# Interface edits in a minibinder designed against phosphohistidine phosphatase SixA

Target, SixA from the Bacteroidota/Chlorobiota group: MHLWILRHGEALRPPHVDDADRPLSDVGMRQANAAAVAISKLEVLEEIWTSPLLRARQTSDAFARACTGVPVRVVEELAPGTRPRTIVDLLRTSQTKSVLLVTHEPLSSDLTSFLAAGDGSLHVEFTPCTLALLAFGRDIRKGGGIIRAFLPPEAILHQRITHRS

Starting design, a 68-residue minibinder: MEYKEFTIYVNKYDEKKYKKFYKQAKKSAKRNGGNAYEDEDTYYLDDFSGKKVKYKSFVVEYPIEKEQ

Predicted starting complex, target first:
């Protein structure tokens, strides 16, 4: 099972706009487009789960365009304020082998630490549109995640896979 | 033995965060038939706003098993 964890792209803060309605900036749109193209070349996603907040939905739209035919699901628990265990419980009831989560800080970093280290001790930080890949050989569970990628948006365009002998 | 390699970039080099991340990734990789090793270089990558951002990286590798 592959779990992709993405923080939404850079967002604007226009005056008099509720937080839930903050849109992506032009930079945020370019970040999301680059990430979507990169992932579409690496694997076929089975599902995209997005926070209901506008900036997350706009980020996921870039993936829906680049990954033709992939269902997008609005998951309320990906909104701010959710604990990692809640997301793990939802993932355990799913039968998908490749899913992208589009969410927010601190959940993106807390979930990554929880799955990779089993607790909050791994102090990673997601900048806007930072992408993590965790692989699981068995059931998704705390401390069972194998870190396969951690890519700020700047590094996504420079990602490569090499062979050594 | 051929290896499939994955590069992990640590945004804005922070020695404590880098060391914890590397140690956890190496432990997890070894438990799963792989390994990890540090990249000696530091990278300056252009961000989407036109600034250069400093990164340190490490590599996680797994053997490509093709013998049957």
């Amino acid at each position: 099972m592959h779990l992709w964890i993405l923080r939404h792209g850079e967002a604007l803060r226009p005056p008099h706009v509720d937080d839930a309605d903050r849109p992506l900036s032009d930079v945020g749109m370019r970040q999301a487009n680059a990430a979507a193209v990169a992932i579409s070349k690496l694997e076929v996603l089975e599902e995209i789960w997005t926070s209901p907040l506008l900036r997350a939905r706009q980020t996921s739209d870039a993936f829906a365009r680049a990954c033709t035919g992939v269902p997008v699901r609005v998951v309320e628990e990906l909104a701010p304020g959710t604990r990692p265990r809640t997301i793990v419980d939802l993932l355990r009831t799913s039968q998908t082998k490749s899913v992208l989560l589009v969410t927010h800080e601190p959940l993106s970093s807390d979930l990554t630490s929880f799955l990779a280290a089993g607790d909050g001790s791994l102090h990673v930080e997601f900048t806007p549109c930072t992408l993590a890949l965790l692989a699981f050989g068995r059931d998704i569970r705390k401390g069972g995640g194998i870190i396969r990628a951690f890519l700020p948006p700047e590094a996504i365009l420079h990602q490569r896979i090499t062979h050594r002998s | 033995m051929e290896y499939k390699e994955f590069t992990i970039y640590v945004n804005k080099y922070d020695e404590k965060k880098y060391k914890k991340f590397y140690k956890q990734a190496k432990k997890s990789a070894k438990r799963n038939g792989g390994n990890a090793y540090e990249d000696e270089d530091t990278y300056y990558l252009d961000d989407f706003s036109g600034k250069k951002v400093k990164y340190k990286s490490f590599v996680v590798e797994y053997p490509i098993e093709k013998e049957q």

The site centred on the target strand from Ile146 to Leu151. On one side lay target Leu122 and Val124, and on the other Pro152 and the helices bearing Arg30 and Glu154. The target's C-terminal segment, including Arg164, extended this surface. In the starting design, the binder's first strand paired with the backbone of target Phe150, while its helix lay against target Leu122, Val124 and Ile147. All structures and binding outcomes here were computed, not measured.

## Trial 1: Glu5Gln/Lys20Ser

Glu5Gln/Lys20Ser was predicted to underperform the running best, then the starting design. Binder Glu5 had formed a salt bridge with target Arg164 and a hydrogen bond to target Thr162, while Lys20 on the binder helix only grazed the target loop around Leu122. Neutral glutamine cannot form a salt bridge, which may have mattered, but the variant could not be placed reliably and neither edit was isolated.

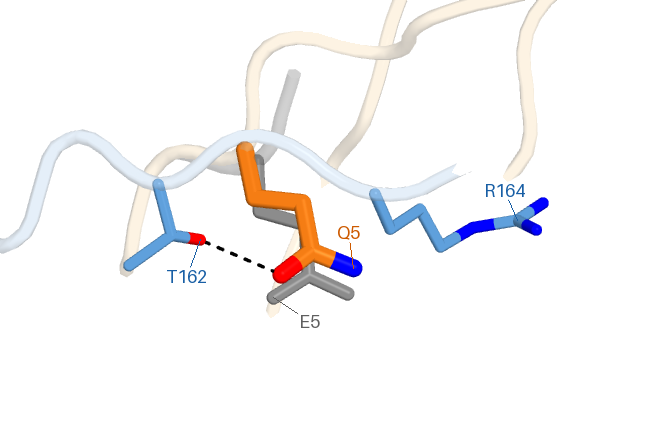
Glu5Gln, with the old side chain in gray, the new one in orange, and target Thr162 and Arg164 in blue. Here and below, any dashes link polar atoms that lie close in one sampled model; the discussion ignores those that don't recur across predictions.

## Trial 2: Thr7Tyr/Ile8Gly

Thr7Tyr/Ile8Gly was a large predicted regression from the running best. In the binder's first strand, Thr7 had made little contact, but Ile8 had rested against target Ala149 and Phe150. No dependable binding arrangement emerged. Glycine removes a hydrophobic side chain and tends to destabilize strands, a plausible cause, although the bulky tyrosine may also have contributed.

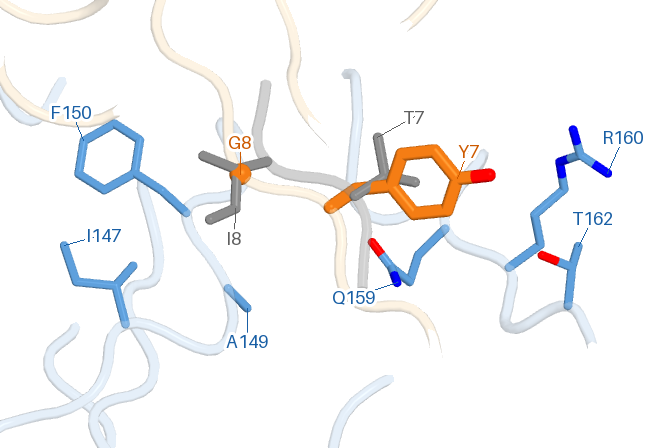
Thr7Tyr/Ile8Gly laid onto the earlier design's pose, near target Ala149, Phe150 and Gln159.

## Trial 3: Glu5Thr/Asn11Tyr

Predicted affinity after Glu5Thr/Asn11Tyr stood below that of the running best. Threonine lacks the charge and reach with which binder Glu5 had engaged target Arg164. Further along the strand, tyrosine added a large ring where binder Asn11 had only brushed target Thr127. The variant's placement was uncertain, so either edit could have been responsible.

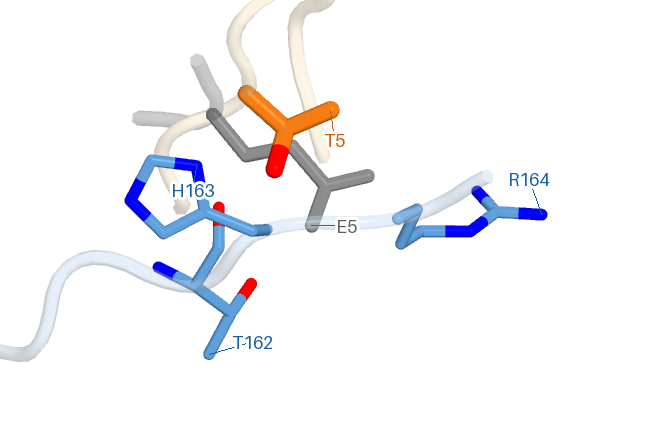
Glu5Thr superimposed on the earlier design's pose, with target Thr162, His163 and Arg164.

## Trial 4: Glu2Asp/Phe21Val

Glu2Asp/Phe21Val was predicted to underperform the running best. Binder Glu2 had sat at the interface margin, whereas Phe21 had projected from the binder helix into a hydrophobic patch of target Leu122, Val124, Ile147 and Phe150. The new contacts could not be established. Valine may have been too short to fill this patch, and its branching near the backbone is poorly suited to a helix.

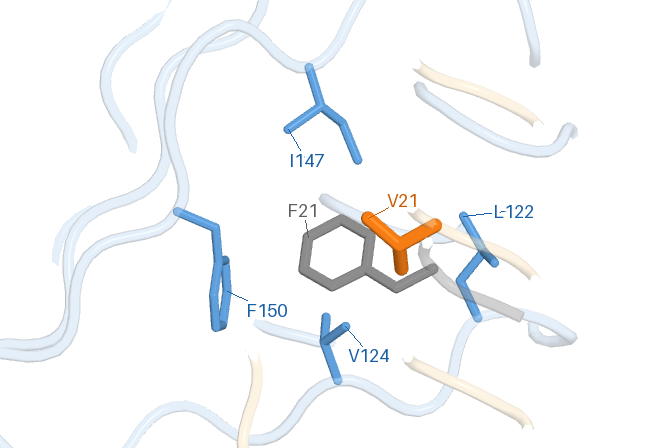
Phe21Val beside target Leu122, Val124, Ile147 and Phe150.

## Trial 5: Ile8Val/Tyr55His

Ile8Val/Tyr55His was a steep computed regression from the running best. Valine trimmed a methyl group from the side chain that had met target Ala149 and Phe150. Tyr55, in the binder's fourth strand, had covered target Pro152 and hydrogen-bonded to target Glu154, and the shorter histidine may have been unable to do both. Without a reliable complex, the share of each edit remained unknown.

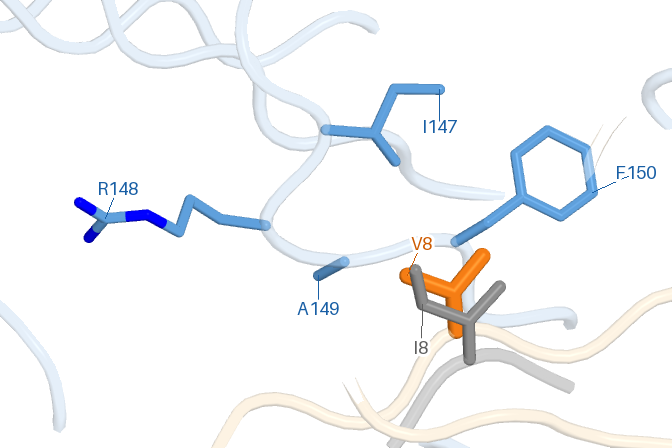
Ile8Val laid onto the earlier design's pose, alongside target Ile147 through Phe150.

## Trial 6: Tyr9Glu/Phe48Leu

Modelled affinity after Tyr9Glu/Phe48Leu stood far below that of the running best. Binder Tyr9 had paired its backbone with target Phe150 and laid its ring over target Leu151, Pro152 and Ala155. Phe48, in a binder loop, had nestled among target Arg30, Gln31, Ala34, Pro153 and Glu154. The variant found no convincing position, perhaps because glutamate brought a charge to a nonpolar surface, because leucine filled less space than phenylalanine, or both.

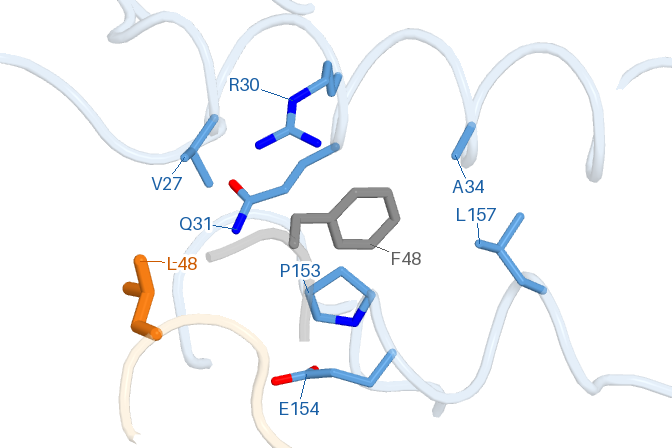
Phe48Leu overlaid on the earlier design's pose, among target Arg30, Gln31, Ala34, Pro153 and Glu154.

## Trial 7: Thr7Asn/Tyr55Ala

Thr7Asn/Tyr55Ala was predicted to underperform the running best by a wide margin. Binder Thr7 had only skimmed target Leu151 and Gln159, while alanine removed both the ring and the hydroxyl that binder Tyr55 had offered to target Pro152 and Glu154. The variant's contacts were unresolved. Together with trial 5, this suggested that Tyr55 mattered, although asparagine is also a weaker strand former than threonine. The starting design remained the running best.

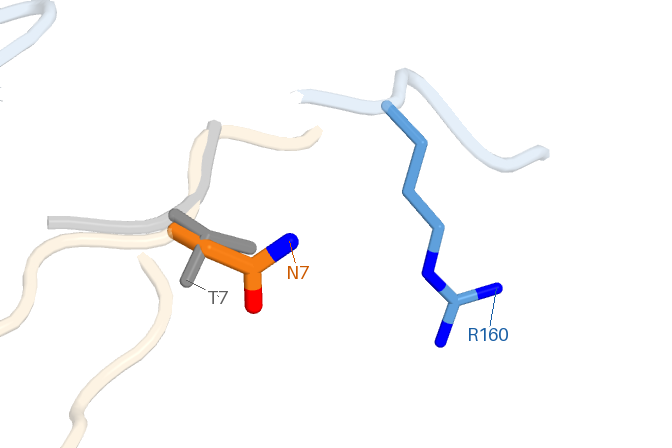
Thr7Asn laid onto the earlier design's pose, with target Arg160.

## Trial 8: Tyr9Ile/Glu67Leu

Tyr9Ile/Glu67Leu was a predicted improvement on the running best, and both edits were carried forward. Binder Ile9 kept the backbone pairing with target Phe150 and the packing against target Leu151, Pro152 and Ala155, and also reached target Arg160. A hydrophobic, strand-favoring side chain thus appeared sufficient without a ring. Binder Leu67 made a backbone hydrogen bond to target Arg148, whereas Glu67 had lacked a stable partner.

The binder also shifted, bringing its Tyr43 and Leu45 against target Arg160 while losing the Glu5 salt bridge and a hydrogen bond from its Gln24. The gain could not be assigned to one edit.

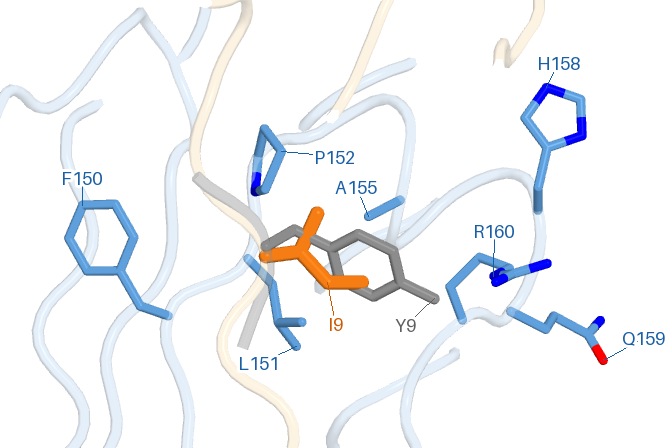
Tyr9Ile with target Phe150, Leu151, Pro152, Ala155 and Arg160.

## Trial 9: Thr7Asp/Ser49His

Predicted affinity after Thr7Asp/Ser49His stood above that of the running best, and the pair was retained. Binder Asp7 formed a backbone hydrogen bond with target Phe150, extending the strand pairing. In the binder loop, Ser49 had made no lasting contact, but the larger histidine hydrogen-bonded to target Glu10 and leaned on target Val27. Binder Gln24 also regained its bond to the backbone of target Ala116. Any of these additions could have helped.

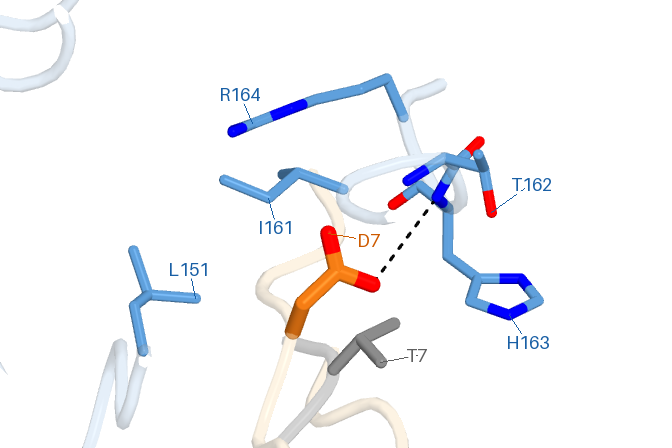
Thr7Asp near target Leu151 and Ile161 through Arg164.

## Trial 10: Lys4Glu/Ser28Gln

Lys4Glu/Ser28Gln was predicted to outperform the running best and replaced it. Ser28 on the binder helix had scarcely reached the target. Glutamine, longer and tipped with an amide, hydrogen-bonded to the backbone of target Gly145 and Ile147 and lay against Ile146. Binder Glu4 gained only a glancing contact with target Arg164, and binder Tyr62 settled against target Arg148. Gln28 offered the more direct explanation, though the charge reversal near target arginines may also have helped.

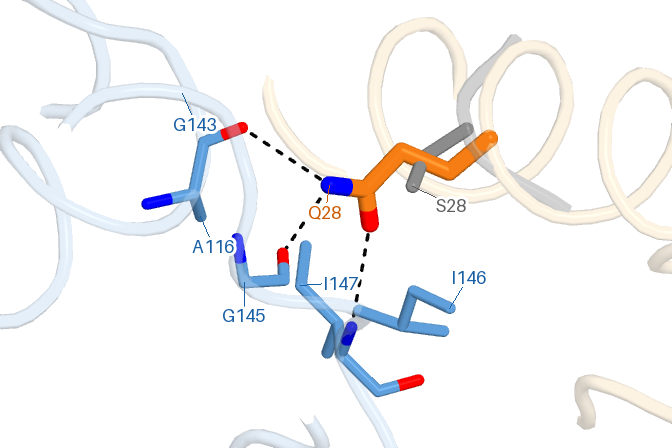
Ser28Gln with target Ala116, Gly145, Ile146 and Ile147.

## Trial 11: Ile8Phe/Phe21Lys

Ile8Phe/Phe21Lys was a large modelled regression from the running best. Binder Ile8 and Phe21 had converged from strand and helix on target Ile147 and Phe150. No trustworthy complex was obtained for the variant. Lysine would put a charge in this hydrophobic cluster and a ring at position 8 might crowd it, so either edit could have disrupted the core.

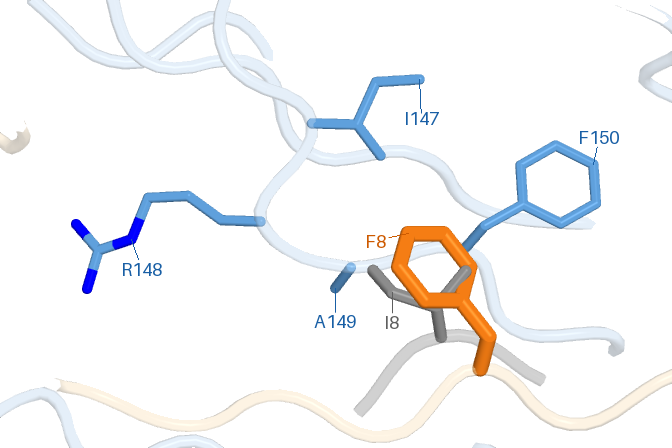
Ile8Phe beside target Ile147, Arg148, Ala149 and Phe150.

## Trial 12: Asn11His/Leu45His

Computed affinity after Asn11His/Leu45His stood below that of the running best. Binder Asn11 had by then acquired a hydrogen bond to target Thr127, which histidine exchanged for packing against target Thr127 and Pro152. Leu45, in the binder's third strand, had covered target Glu154, Ala155 and His158, whereas His45 merely grazed Glu154. Binder Asp7 also lost contacts with target Ile161 and Thr162. These losses presumably outweighed the new packing.

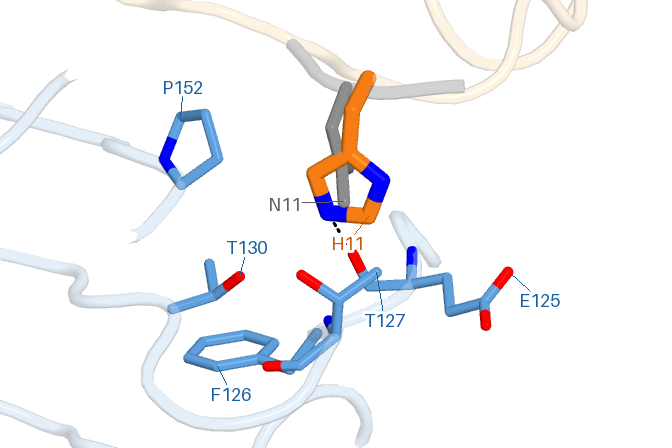
Asn11His near target Glu125, Phe126, Thr127 and Pro152.

## Trial 13: Phe21Met/His49Arg

Phe21Met/His49Arg was predicted to fall far short of the running best. Binder Met21 still met target Val124 and Phe150 but no longer Leu122 or Ile147. Binder Arg49 stayed against target Val27 and replaced the hydrogen bond to target Glu10 with a salt bridge, while neighboring binder Phe48 lost contact with target Glu154. Thinner packing may have contributed, but the contacts did not fully explain so large a drop.

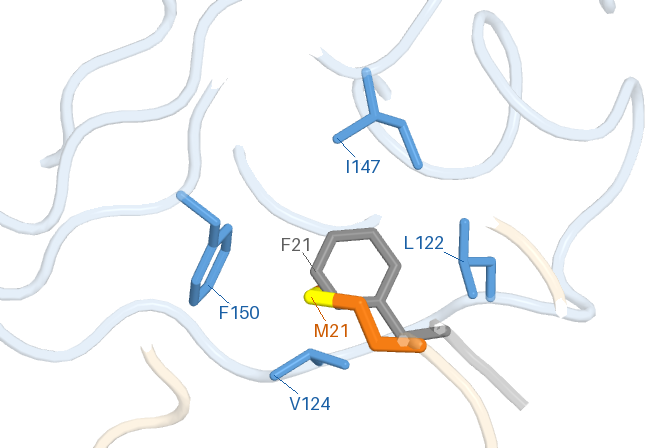
Phe21Met with target Leu122, Val124, Ile147 and Phe150.

## Trial 14: Lys20Ser/Phe21Leu

Lys20Ser/Phe21Leu was a computed improvement on the running best and was carried forward. Binder Lys20 had rested on target Ser121, whereas serine lay against target His123 and hydrogen-bonded to its backbone. Binder Leu21 gave up target Leu122 but kept Val124, Phe150 and, unlike methionine, Ile147. Leucine is nonpolar, favors helices and reaches further than valine, which may explain its fit.

The binder moved as well: its Tyr3 paired with the backbone of target Arg164 and its Glu4 formed a salt bridge with target Arg148, while its Asp7 released target Ile161 and Thr162. Lys20Ser had accompanied a loss in trial 1, so its own contribution remained unclear.

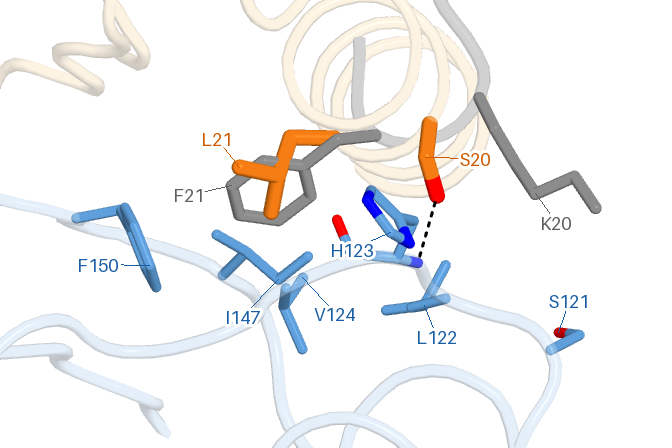
Lys20Ser/Phe21Leu with target Ser121 through Val124, Ile147 and Phe150.

## Trial 15: Tyr44Glu/Asp46Glu

Predicted affinity after Tyr44Glu/Asp46Glu stood about level with that of the running best, and the edits were not kept. In the binder's third strand, position 44 had no consistent target contact before or after, and either acid at position 46 only brushed target Glu154. Such peripheral positions probably had little influence on the interface.

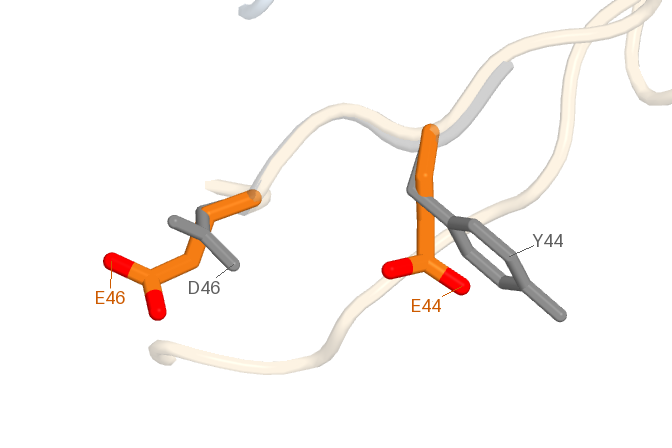
Tyr44Glu/Asp46Glu, with no target residue close enough to be drawn.

## Trial 16: Glu5Gln/Asp39Leu

Glu5Gln/Asp39Leu was predicted to underperform the running best. Binder Gln5 preserved the backbone pairing with target Thr162 but lost the packing and salt bridge that Glu5 had re-established with target Arg164. Binder loop position 39 had no stable target contact in either form. Elsewhere, binder Tyr44 took over from Leu45 against target Ala155, and binder Asp46 approached the like-charged target Glu154. Less favorable electrostatics was one plausible cause.

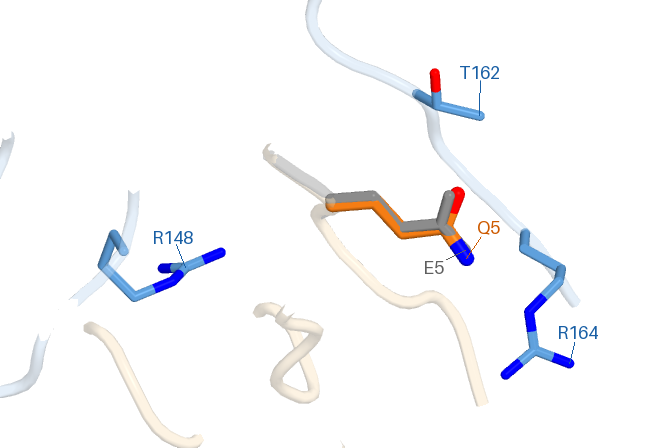
Glu5Gln near target Arg148, Thr162 and Arg164.

## Trial 17: Tyr3Phe/Glu5Gln

Tyr3Phe/Glu5Gln gave essentially no predicted change from the running best and was not adopted. Binder Phe3 lost the backbone pairing with target Arg164. Binder Gln5 still touched that arginine but lost the salt bridge and the pairing with target Thr162. A new backbone hydrogen bond from binder Asp46 to target His158 may have compensated, though the contacts did not clearly explain the tie. The Glu5 salt bridge therefore appeared dispensable in some settings.

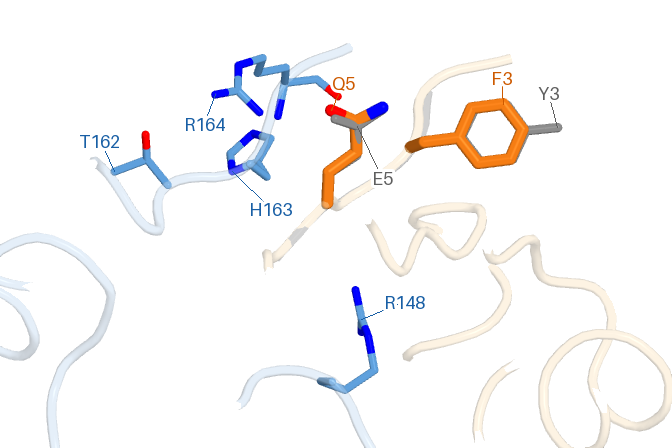
Tyr3Phe/Glu5Gln with target Arg148, Thr162, His163 and Arg164.

## The resulting design

The best design overall came from trial 14 and was predicted to bind far better than the start. It carried Lys4Glu/Thr7Asp/Tyr9Ile/Lys20Ser/Phe21Leu/Ser28Gln/Ser49His/Glu67Leu.

Final sequence: MEYEEFDIIVNKYDEKKYKSLYKQAKKQAKRNGGNAYEDEDTYYLDDFHGKKVKYKSFVVEYPIEKLQ

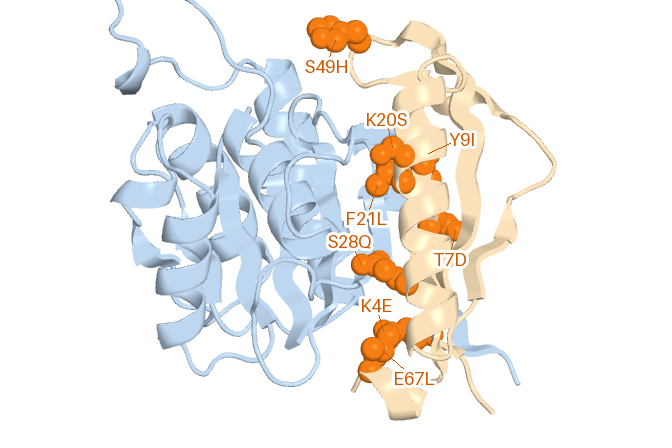
The whole final complex, with the target in pale blue, the binder in pale orange, and side chains that differ from the start as orange spheres.

## What the predictions favor against SixA

Because edits came in pairs, these preferences were inferred. The predictions favored a binder strand paired with target Phe150 through positions 7 and 9, with aspartate at 7 and isoleucines at 8 and 9. On the binder helix, they favored leucine at 21 against target Val124, Ile147 and Phe150, flanked by polar side chains that reached the target backbone: Ser20, Gln24 and Gln28. Binder Leu45, Phe48 and Tyr55 supplied hydrophobic and aromatic cover around target Pro152 to Ala155. At the rim, binder His49 suited target Glu10, and glutamates at binder positions 4 and 5 complemented target Arg148 and Arg164, though the evidence for Glu5 was mixed.

The binder edits to avoid, each part of a pair with weaker predicted binding, were smaller or bulkier residues at 8, glutamate at 9, valine, methionine or lysine at 21, histidine at 45, and smaller replacements for Phe48 or Tyr55.